Engineer: The target is an NAD(P)H-dependent oxidoreductase from Anaerococcus: MASPEDLVWADAIIISSPTRFGNISSQMKDFIDSLGGVWAEGKLVNKFVTAFSSSKNLNGGQEQTIRSIYTSAMHWGSIIVPTGYTDQSIYAQGGNPYGVSATQADEDDEIKNDVKEAIEHQTQRLLEIAGKYINN

The starting binder is a nanobody: QVQLVESGGGLVQPGGSLRLSCVDSRSFFNPLISNWYRQAPGKERELVAALLILGLKQYADSVKGRFTISRDNAKNTVYLQMRDLKPEDTAVYYCNLEILSLREPDPWGQGTQVTVSS

Structure prediction before any mutation:
């Protein structure tokens, strides 16, 4: 029999996009728009979805970007797994309970805030919840 | 059995450069986070660089501007490009991958020695 980890991995989805003017990137939008066929076939139902985002500023729209990803997932019939205030690391990264919200430095891709532990927590939370669901 | 292999260490003069490589020999996992740690004699292991989601990068203050982490997904290889090396960078460097697994520990390499000396 496959392990719980094997089943969780197949059914758990991490969606991440940089913030562009408070929205997902054009590349992410194009990808999401391409899912119409699989959506129509019901293939996104009951997937577990969590999201991450980044911006160059602390209040740069990461929250809104994450929420827009969740809105798309809701239309698919997916199950949203946000962070909430479920670990100390969420406060350390700046208190965003929707998902990890990185703030980039001026240089390409270097971050300003400490998000590593929050990423680990959000991902572990996703896998644990999806694993419990699949094993029942 | 997962085995990470580091290479690229060696003896170098201050101001020199080295590029460390870390290969996942099984080429099996897409890690969530890729890390380089180092440990100097008599000191605790410390994080040097991490490659995070969205290609975001985190560095220890002592190496910012001198070290660059990157990944080549086609080769399942994580790199640490080290420039302007200083004697304080002398250490064993370890790579570590954080994989999506509830049941298996994250893999570590055996380490590669970097020695910066006149």
């Amino acid at each position: 029999m496959a392990s719980p980890e094997d089943l969780v991995w197949a059914d758990a989805i991490i969606i991440s996009s940089p913030t562009r003017f408070g929205n997902i990137s054009s590349q992410m939008k194009d990808f999401i728009d391409s899912l119409g066929g699989v959506w129509a076939e019901g293939k996104l139902v009951n997937k577990f979805v969590t999201a991450f985002s980044s911006s160059k500023n602390l209040n740069g729209g990461q929250e809104q970007t994450i929420r827009s990803i969740y809105t798309s997932a809701m239309h698919w019939g997916s199950i949203i797994v946000p962070t909430g205030y479920t670990d100390q690391s969420i406060y350390a990264q700046g208190g965003n309970p929707y998902g990890v919200s990185a703030t980039q430095a001026d240089e390409d891709d270097e971050i300003k805030n400490d998000v590593k532990e929050a990423i680990e927590h959000q991902t572990q939370r996703l896998l644990e919840i999806a694993g419990k669901y699949i094993n029942n | 059995q997962v085995q990470l292999v580091e290479s690229g260490g060696g003896l170098v003069q201050p101001g020199g450069s080295l590029r460390l490589s870390c290969v996942d020999s099984r080429s099996f996992f897409n890690p969530l986070i890729s890390n380089w740690y180092r440990q100097a004699p008599g000191k605790e292991r410390e994080l040097v660089a991490a490659l995070l989601i969205l290609g975001l990068k985190q560095y220890a203050d002592s190496v910012k501007g001198r070290f660059t982490i990157s990944r080549d997904n086609a080769k399942n290889t994580v790199y640490l490009q080290m420039r302007d090396l200083k004697p304080e960078d002398t250490a064993v460097y370890y790579c570590n991958l954080e994989i999506l697994s509830l049941r298996e520990p994250d893999p570590w390499g055996q380490g590669t020695q970097v020695t910066v000396s006149s």

Where do they meet?

Analyst: Numbering each chain sequentially, the site spans target helix residues including Lys116, Ile119, Glu120, Thr123 and Leu127, strand residues around Ser16 and Phe52, and a loop carrying Asp109 to Ile111. The binder's CDR1 and CDR3 lie against the helical surface, while CDR2 reaches the strands and pairs with the loop backbone. All structures and binding outcomes here are computed, not measured.

Engineer: Would dropping I33Y mean missing a better binder?

Analyst: No, predicted binding declines. In CDR1, Ile33 rests against target Lys116 and Glu120. Tyrosine keeps the lysine contact but trades Glu120 for Ile119, while binder Leu52 loses target Lys116 and binder Ile53 loses target Ile119. The larger, more polar side chain may unsettle the neighbouring CDR2.

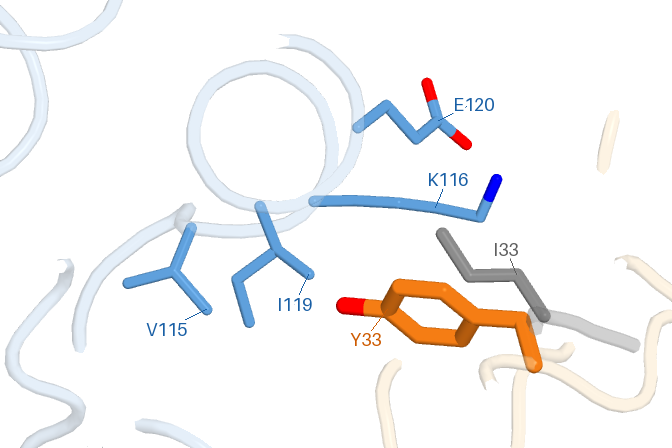
I33Y with the old side chain in gray, the new one in orange, and target Val115, Lys116, Ile119 and Glu120 in blue. Throughout, dashed lines are the polar contacts of just the one model drawn; a bond that most other predictions lack is treated as absent in the text.

Engineer: Were the binder to carry E98Y+S101R, how would it fare?

Analyst: Likely worse than the start. In CDR3, Glu98 forms a salt bridge with target Lys116, though it sits near the like-charged Glu120. Tyr98 gives up that bridge, lies against target Glu120 and Thr123, and hydrogen-bonds to Gln124. Binder position 101, previously without a stable contact, also bonds to Gln124 through its backbone. The new bonds may not repay the lost charge pair, but neither mutation is tested alone.

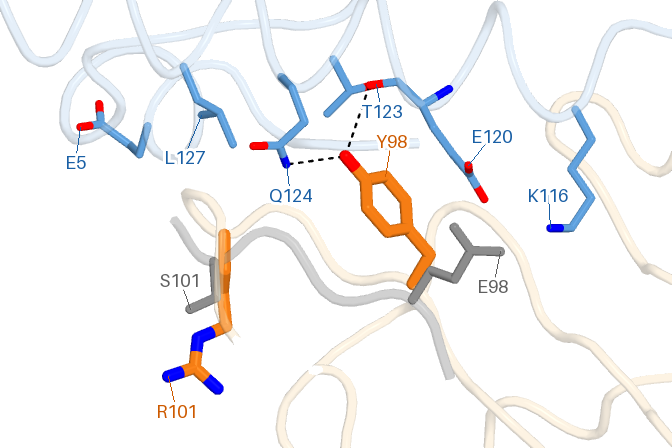
E98Y+S101R with target Lys116, Glu120, Thr123 and Gln124.

Engineer: Describe how the N35Y+L100W variant binds compared with the start.

Analyst: It is predicted to bind far more weakly. Binder Asn35 only grazes target Lys116, and binder Leu100 leans on target Thr123. With both enlarged, no reliable bound arrangement emerges. Crowding is plausible, but there are no new contacts to confirm it.

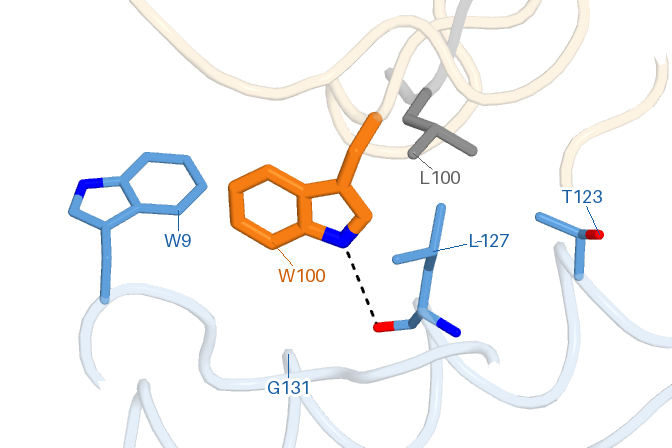
L100W with target Trp9, Thr123, Leu127 and Gly131.

Engineer: Would I miss a better binder by leaving out N35D?

Analyst: No, predicted binding is about the same, so Asn35 stays. Aspartate turns the glancing contact with target Lys116 into a salt bridge, but also brings negative charge near target Glu120. Elsewhere, binder Lys64 loses its bridge to target Glu110. The gains and costs may cancel.

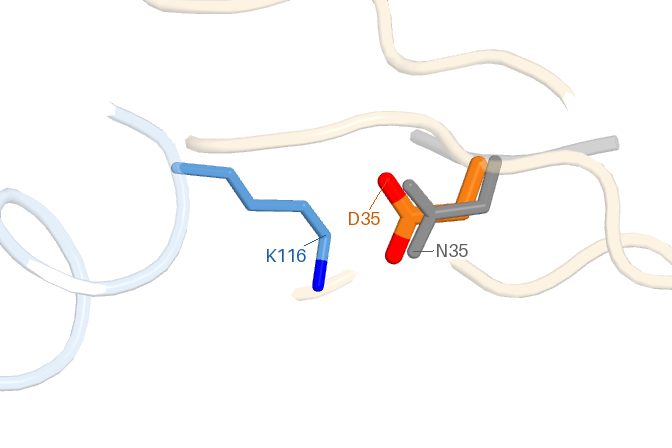
N35D with target Lys116.

Engineer: How would a binder carrying I33Y+K57R fare?

Analyst: Likely far worse than the start. Binder Ile33 normally touches target Lys116 and Glu120, and binder Lys57 makes backbone-to-backbone hydrogen bonds with target Asp109 and Ile111. Arginine could in principle keep those bonds, but the variant cannot be placed with confidence, leaving the size of the loss unexplained.

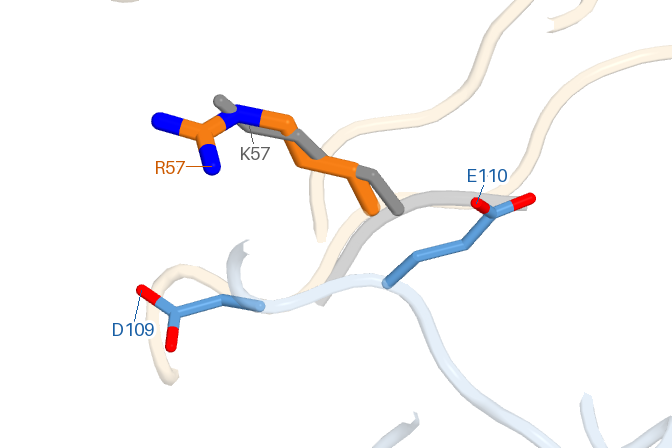
K57R with target Asp109 and Glu110.

Engineer: How does the Y59F variant compare with the start?

Analyst: It is expected to bind about equally, and is not carried forward. Either ring at this CDR2 position rests against target Glu110, which suggests that the tyrosine hydroxyl contributes little.

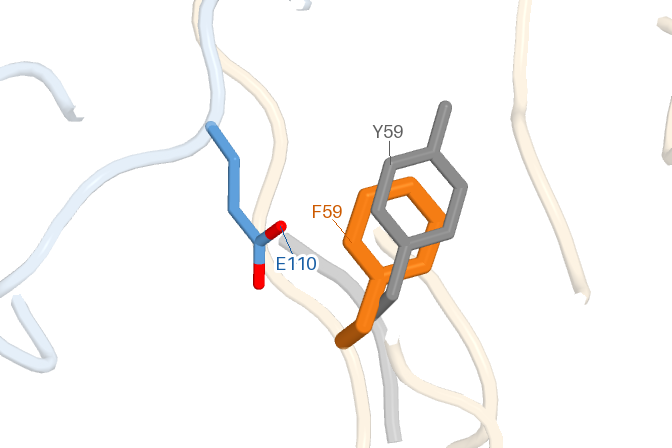
Y59F with target Glu110.

Engineer: If I drop I53L, do I miss a better binder?

Analyst: Yes, keep it; predicted binding improves, making this the best design so far. In CDR2, Ile53 touches target Phe52 and Ile119, whereas leucine keeps only Phe52. Around it, binder Ile33 trades target Glu120 for Ile119, binder Leu54 gains target Pro18, and framework Tyr37 hydrogen-bonds to target Lys116. Moving the side chain's branch away from the backbone may let its neighbours settle better.

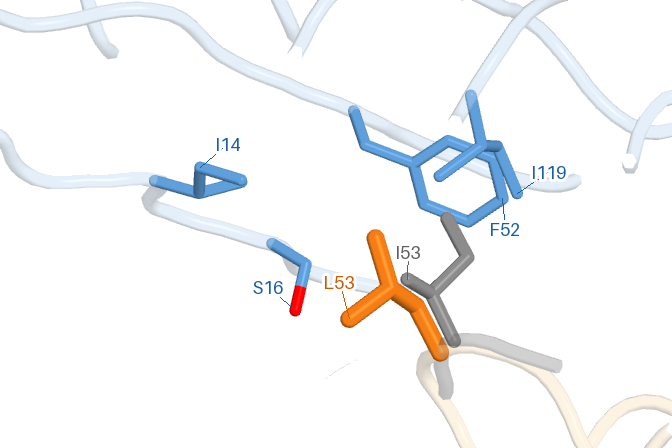
I53L with target Ile14, Ser16, Phe52 and Ile119.

Engineer: Were that design to carry L54I as well, how would it fare?

Analyst: Likely worse. Binder Leu54 fits against target Ser16, Ser17, Pro18, Phe52 and Ser53. Isoleucine picks up target Ser54 but loses Ser17 and Phe52. The two side chains are the same size and both hydrophobic, so shape probably matters in this patch.

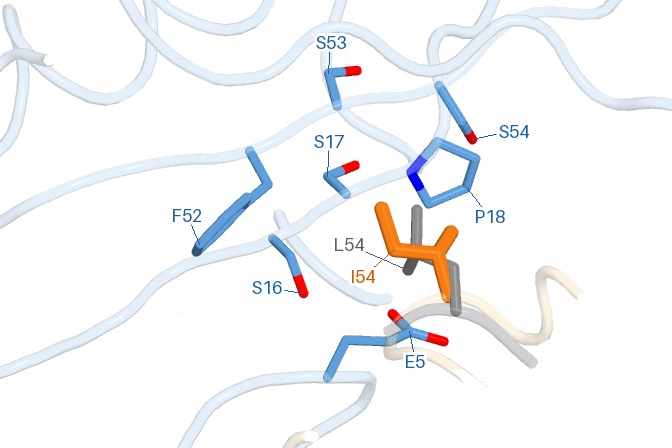
L54I with target Ser16, Ser17, Pro18, Phe52, Ser53 and Ser54.

Engineer: Describe how G55Q+Y59F binds compared with the best design so far.

Analyst: Its modelled binding is weaker. Binder Gly55 hardly reaches target Asp109, while glutamine lies against it and forms a hydrogen bond. Binder Phe59 keeps the contact with target Glu110. However, binder Leu54 loses target Ser16 and Ser17, so the added bond may come at the expense of CDR2's fit. Y59F alone is neutral in the starting design, which casts suspicion on G55Q without isolating it.

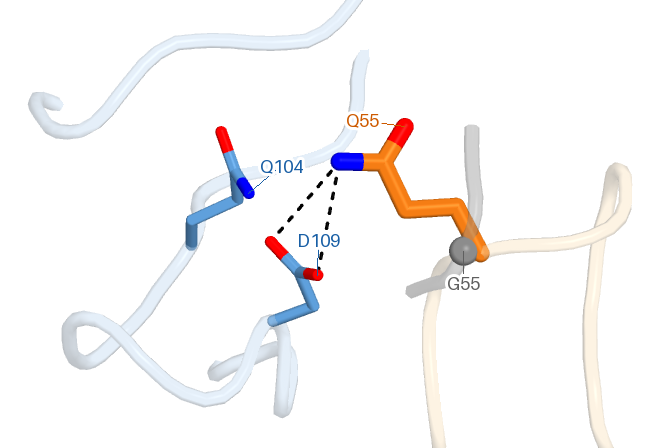
G55Q with target Gln104 and Asp109.

Engineer: Would passing over I33F cost me a better binder?

Analyst: No, it is predicted to bind about the same, so Ile33 stays. Isoleucine now touches target Lys116 and Ile119, and phenylalanine shifts to Ile119 and Glu120. A ring apparently fits, hinting that tyrosine's difficulty is its hydroxyl, although those two variants also differ at binder position 53.

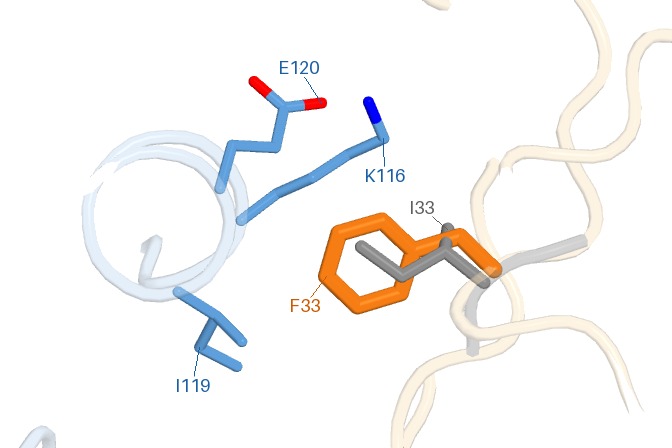
I33F with target Lys116, Ile119 and Glu120.

Engineer: How would the binder fare with G55S?

Analyst: Likely worse than the best design so far. Serine, like glycine, only brushes target Asp109. As in the glutamine variant, binder Leu54 loses target Ser16 and binder Tyr37 loses its bond to target Lys116. Glycine may allow a CDR2 backbone shape that other residues adopt less easily.

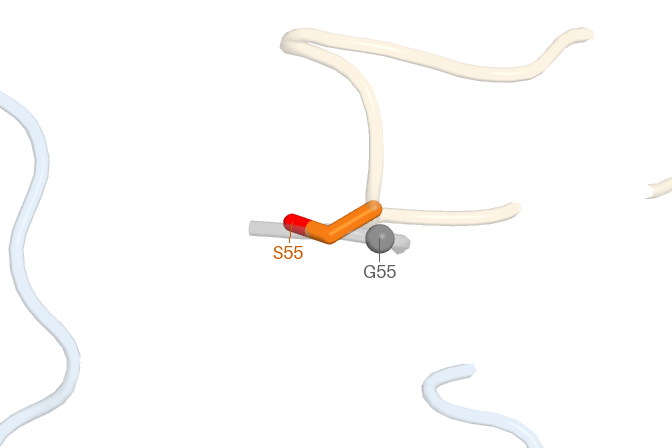
G55S, with no target residue near enough to be drawn.

Engineer: How does the L32I variant compare?

Analyst: It is predicted to bind more tightly, and joins I53L in the best design so far. This CDR1 side chain moves from target Ile119 and Thr123 to Ile14 on a strand. Binder Leu52 gains target Ile111, binder Leu53 gains target Ile119, and binder Leu100 gains target Ile13. The added hydrophobic packing may outweigh the hydrogen bonds lost by binder Tyr37 and Gln58.

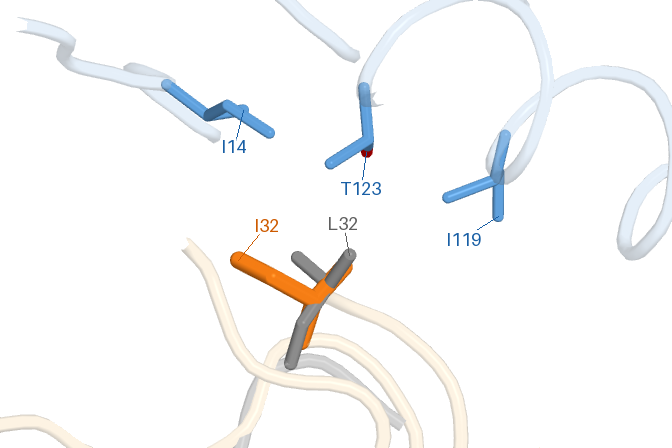
L32I with target Ile14, Ile119 and Thr123.

Engineer: Would dropping F29S+P31V mean missing a better binder?

Analyst: Yes, computed binding improves, so both mutations carry forward. Neither CDR1 position holds a lasting target contact before or after. Elsewhere, binder Tyr37 regains its bond to target Lys116, and binder Gln58 again touches target Asp114 and bonds to the Val115 backbone. Binder Ile32 and Leu52 lose target Ile14 and Ile111, respectively. The benefit seems indirect, perhaps through loop shape, and cannot be assigned to either mutation.

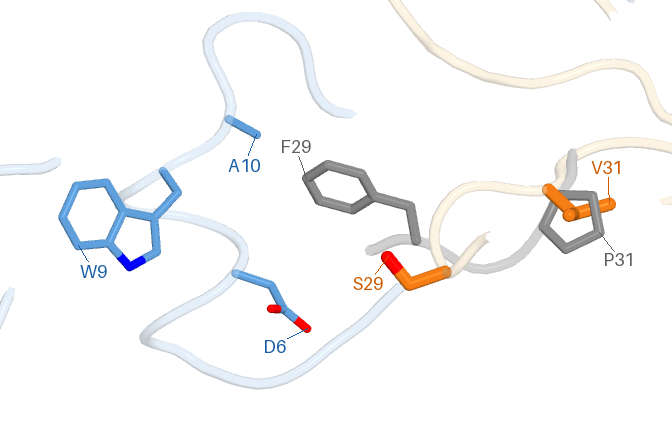
F29S+P31V with target Asp6, Trp9 and Ala10.

Engineer: Were this design to carry I33Y+L102E, how would it fare?

Analyst: Likely far worse. In CDR3, Leu102 covers target Leu127 and Gly131; glutamate gives up that packing and sits near the like-charged target Asp11. Binder Tyr33 keeps isoleucine's contacts with target Lys116 and Ile119 and adds a bond to the Lys116 backbone, but binder Tyr37, Ala50 and Leu52 all lose that lysine. Repulsion and disturbed packing could both contribute.

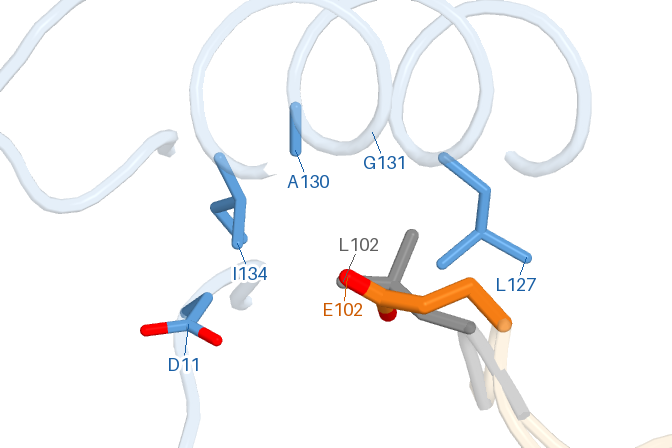
L102E with target Asp11, Leu127, Ala130, Gly131 and Ile134.

Engineer: Describe how the L52N variant binds compared with the best design so far.

Analyst: Predicted binding is far weaker. Binder Leu52 lies against target Lys116 and Ile119, and the shorter, polar asparagine keeps only Ile119. Its CDR2 neighbours Leu53, Leu54 and Leu56 lose target Ile119, Pro18 and Phe52, respectively. Leucine here probably supports the hydrophobic packing of the whole loop.

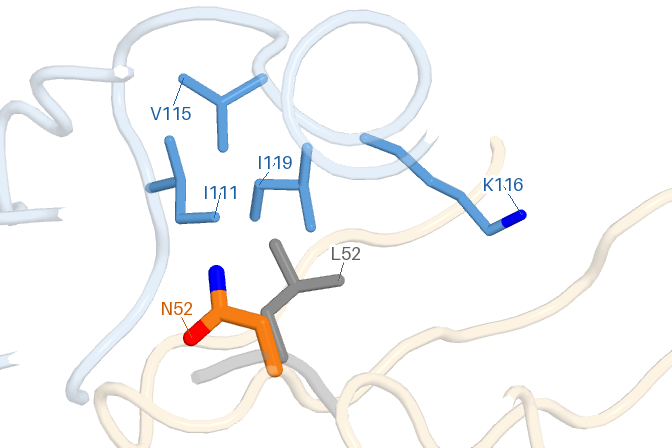
L52N with target Ile111, Val115, Lys116 and Ile119.

Engineer: If I leave out A50Q+L56I, do I miss a better binder?

Analyst: No, drop it; expected binding falls sharply. In CDR2, little Ala50 sits against target Lys116, while Leu56 touches target Phe52, Gln104, Asp109 and Ile111. Glutamine might crowd the lysine, or isoleucine might fit poorly, but the variant yields no dependable complex to distinguish these possibilities.

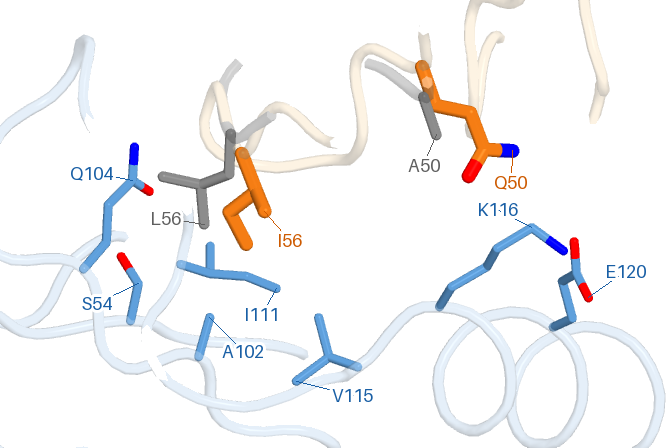
A50Q+L56I with target Gln104, Ile111, Val115 and Lys116.

Engineer: How would a binder carrying L54F fare?

Analyst: Likely far worse than the best design so far. Phenylalanine keeps all of leucine's partners and adds target Ser54. Yet binder Leu53 loses target Ile119, binder Leu56 loses target Phe52, and binder Gln58 loses its bond to target Val115. The bulky ring may win its own contacts by displacing its neighbours.

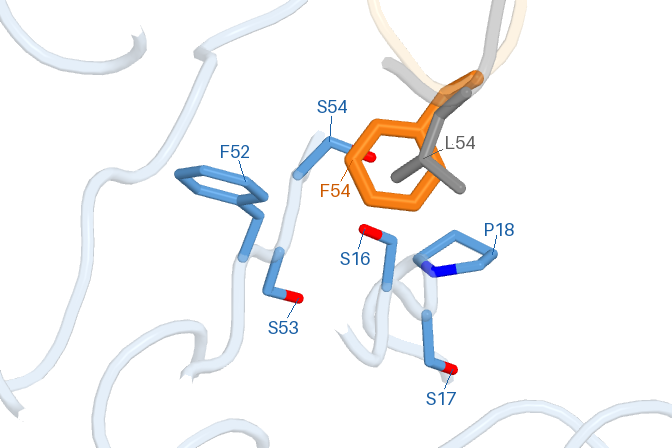
L54F with target Ser16, Ser17, Pro18, Phe52, Ser53 and Ser54.

Engineer: Which design comes out best overall?

Analyst: The one carrying F29S+P31V+L32I+I53L, which has a confidently modelled interface and is predicted to bind far better than the start: QVQLVESGGGLVQPGGSLRLSCVDSRSFSNVIISNWYRQAPGKERELVAALLLLGLKQYADSVKGRFTISRDNAKNTVYLQMRDLKPEDTAVYYCNLEILSLREPDPWGQGTQVTVSS

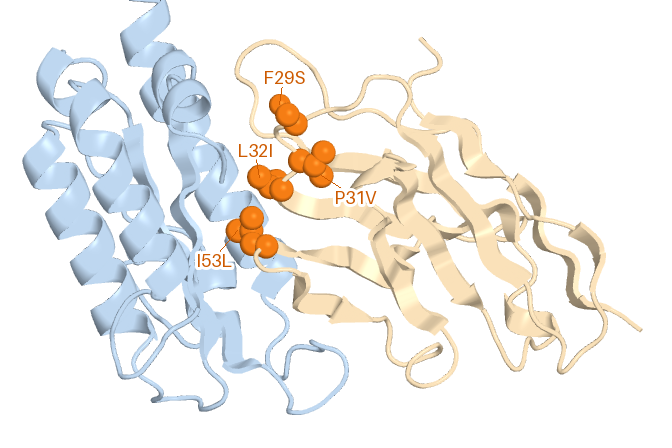
The final complex, with the target in pale blue, the binder in pale orange and the side chains that differ from the start as orange spheres.

Engineer: What does this target want from a binder?

Analyst: The predictions favor a closely fitted hydrophobic CDR2, with leucines at 52, 53, 54 and 56 covering the surface around target Phe52 and Ile119, and glycine at 55. Binder Lys57 pairs its backbone with the target loop, and either tyrosine or phenylalanine serves at 59. Target Lys116 is surrounded by binder Ile33, Leu47, Ala50 and Leu52, with a hydrogen bond from Tyr37 and a salt bridge from Glu98.

In CDR1, they favor isoleucine at 32, a nonpolar side chain at 33, and Ser29 with Val31 as a pair. In CDR3, Leu100 and Leu102 provide nonpolar cover for target Leu127.

They disfavor tyrosine at binder position 33, asparagine at 52, isoleucine or phenylalanine at 54, and replacing Gly55. Removing the charge at 98, adding an acid at 102, or enlarging 35, 50 or 100 also looks risky, though that evidence comes only from paired mutations. A new contact is best judged alongside what its neighbours lose.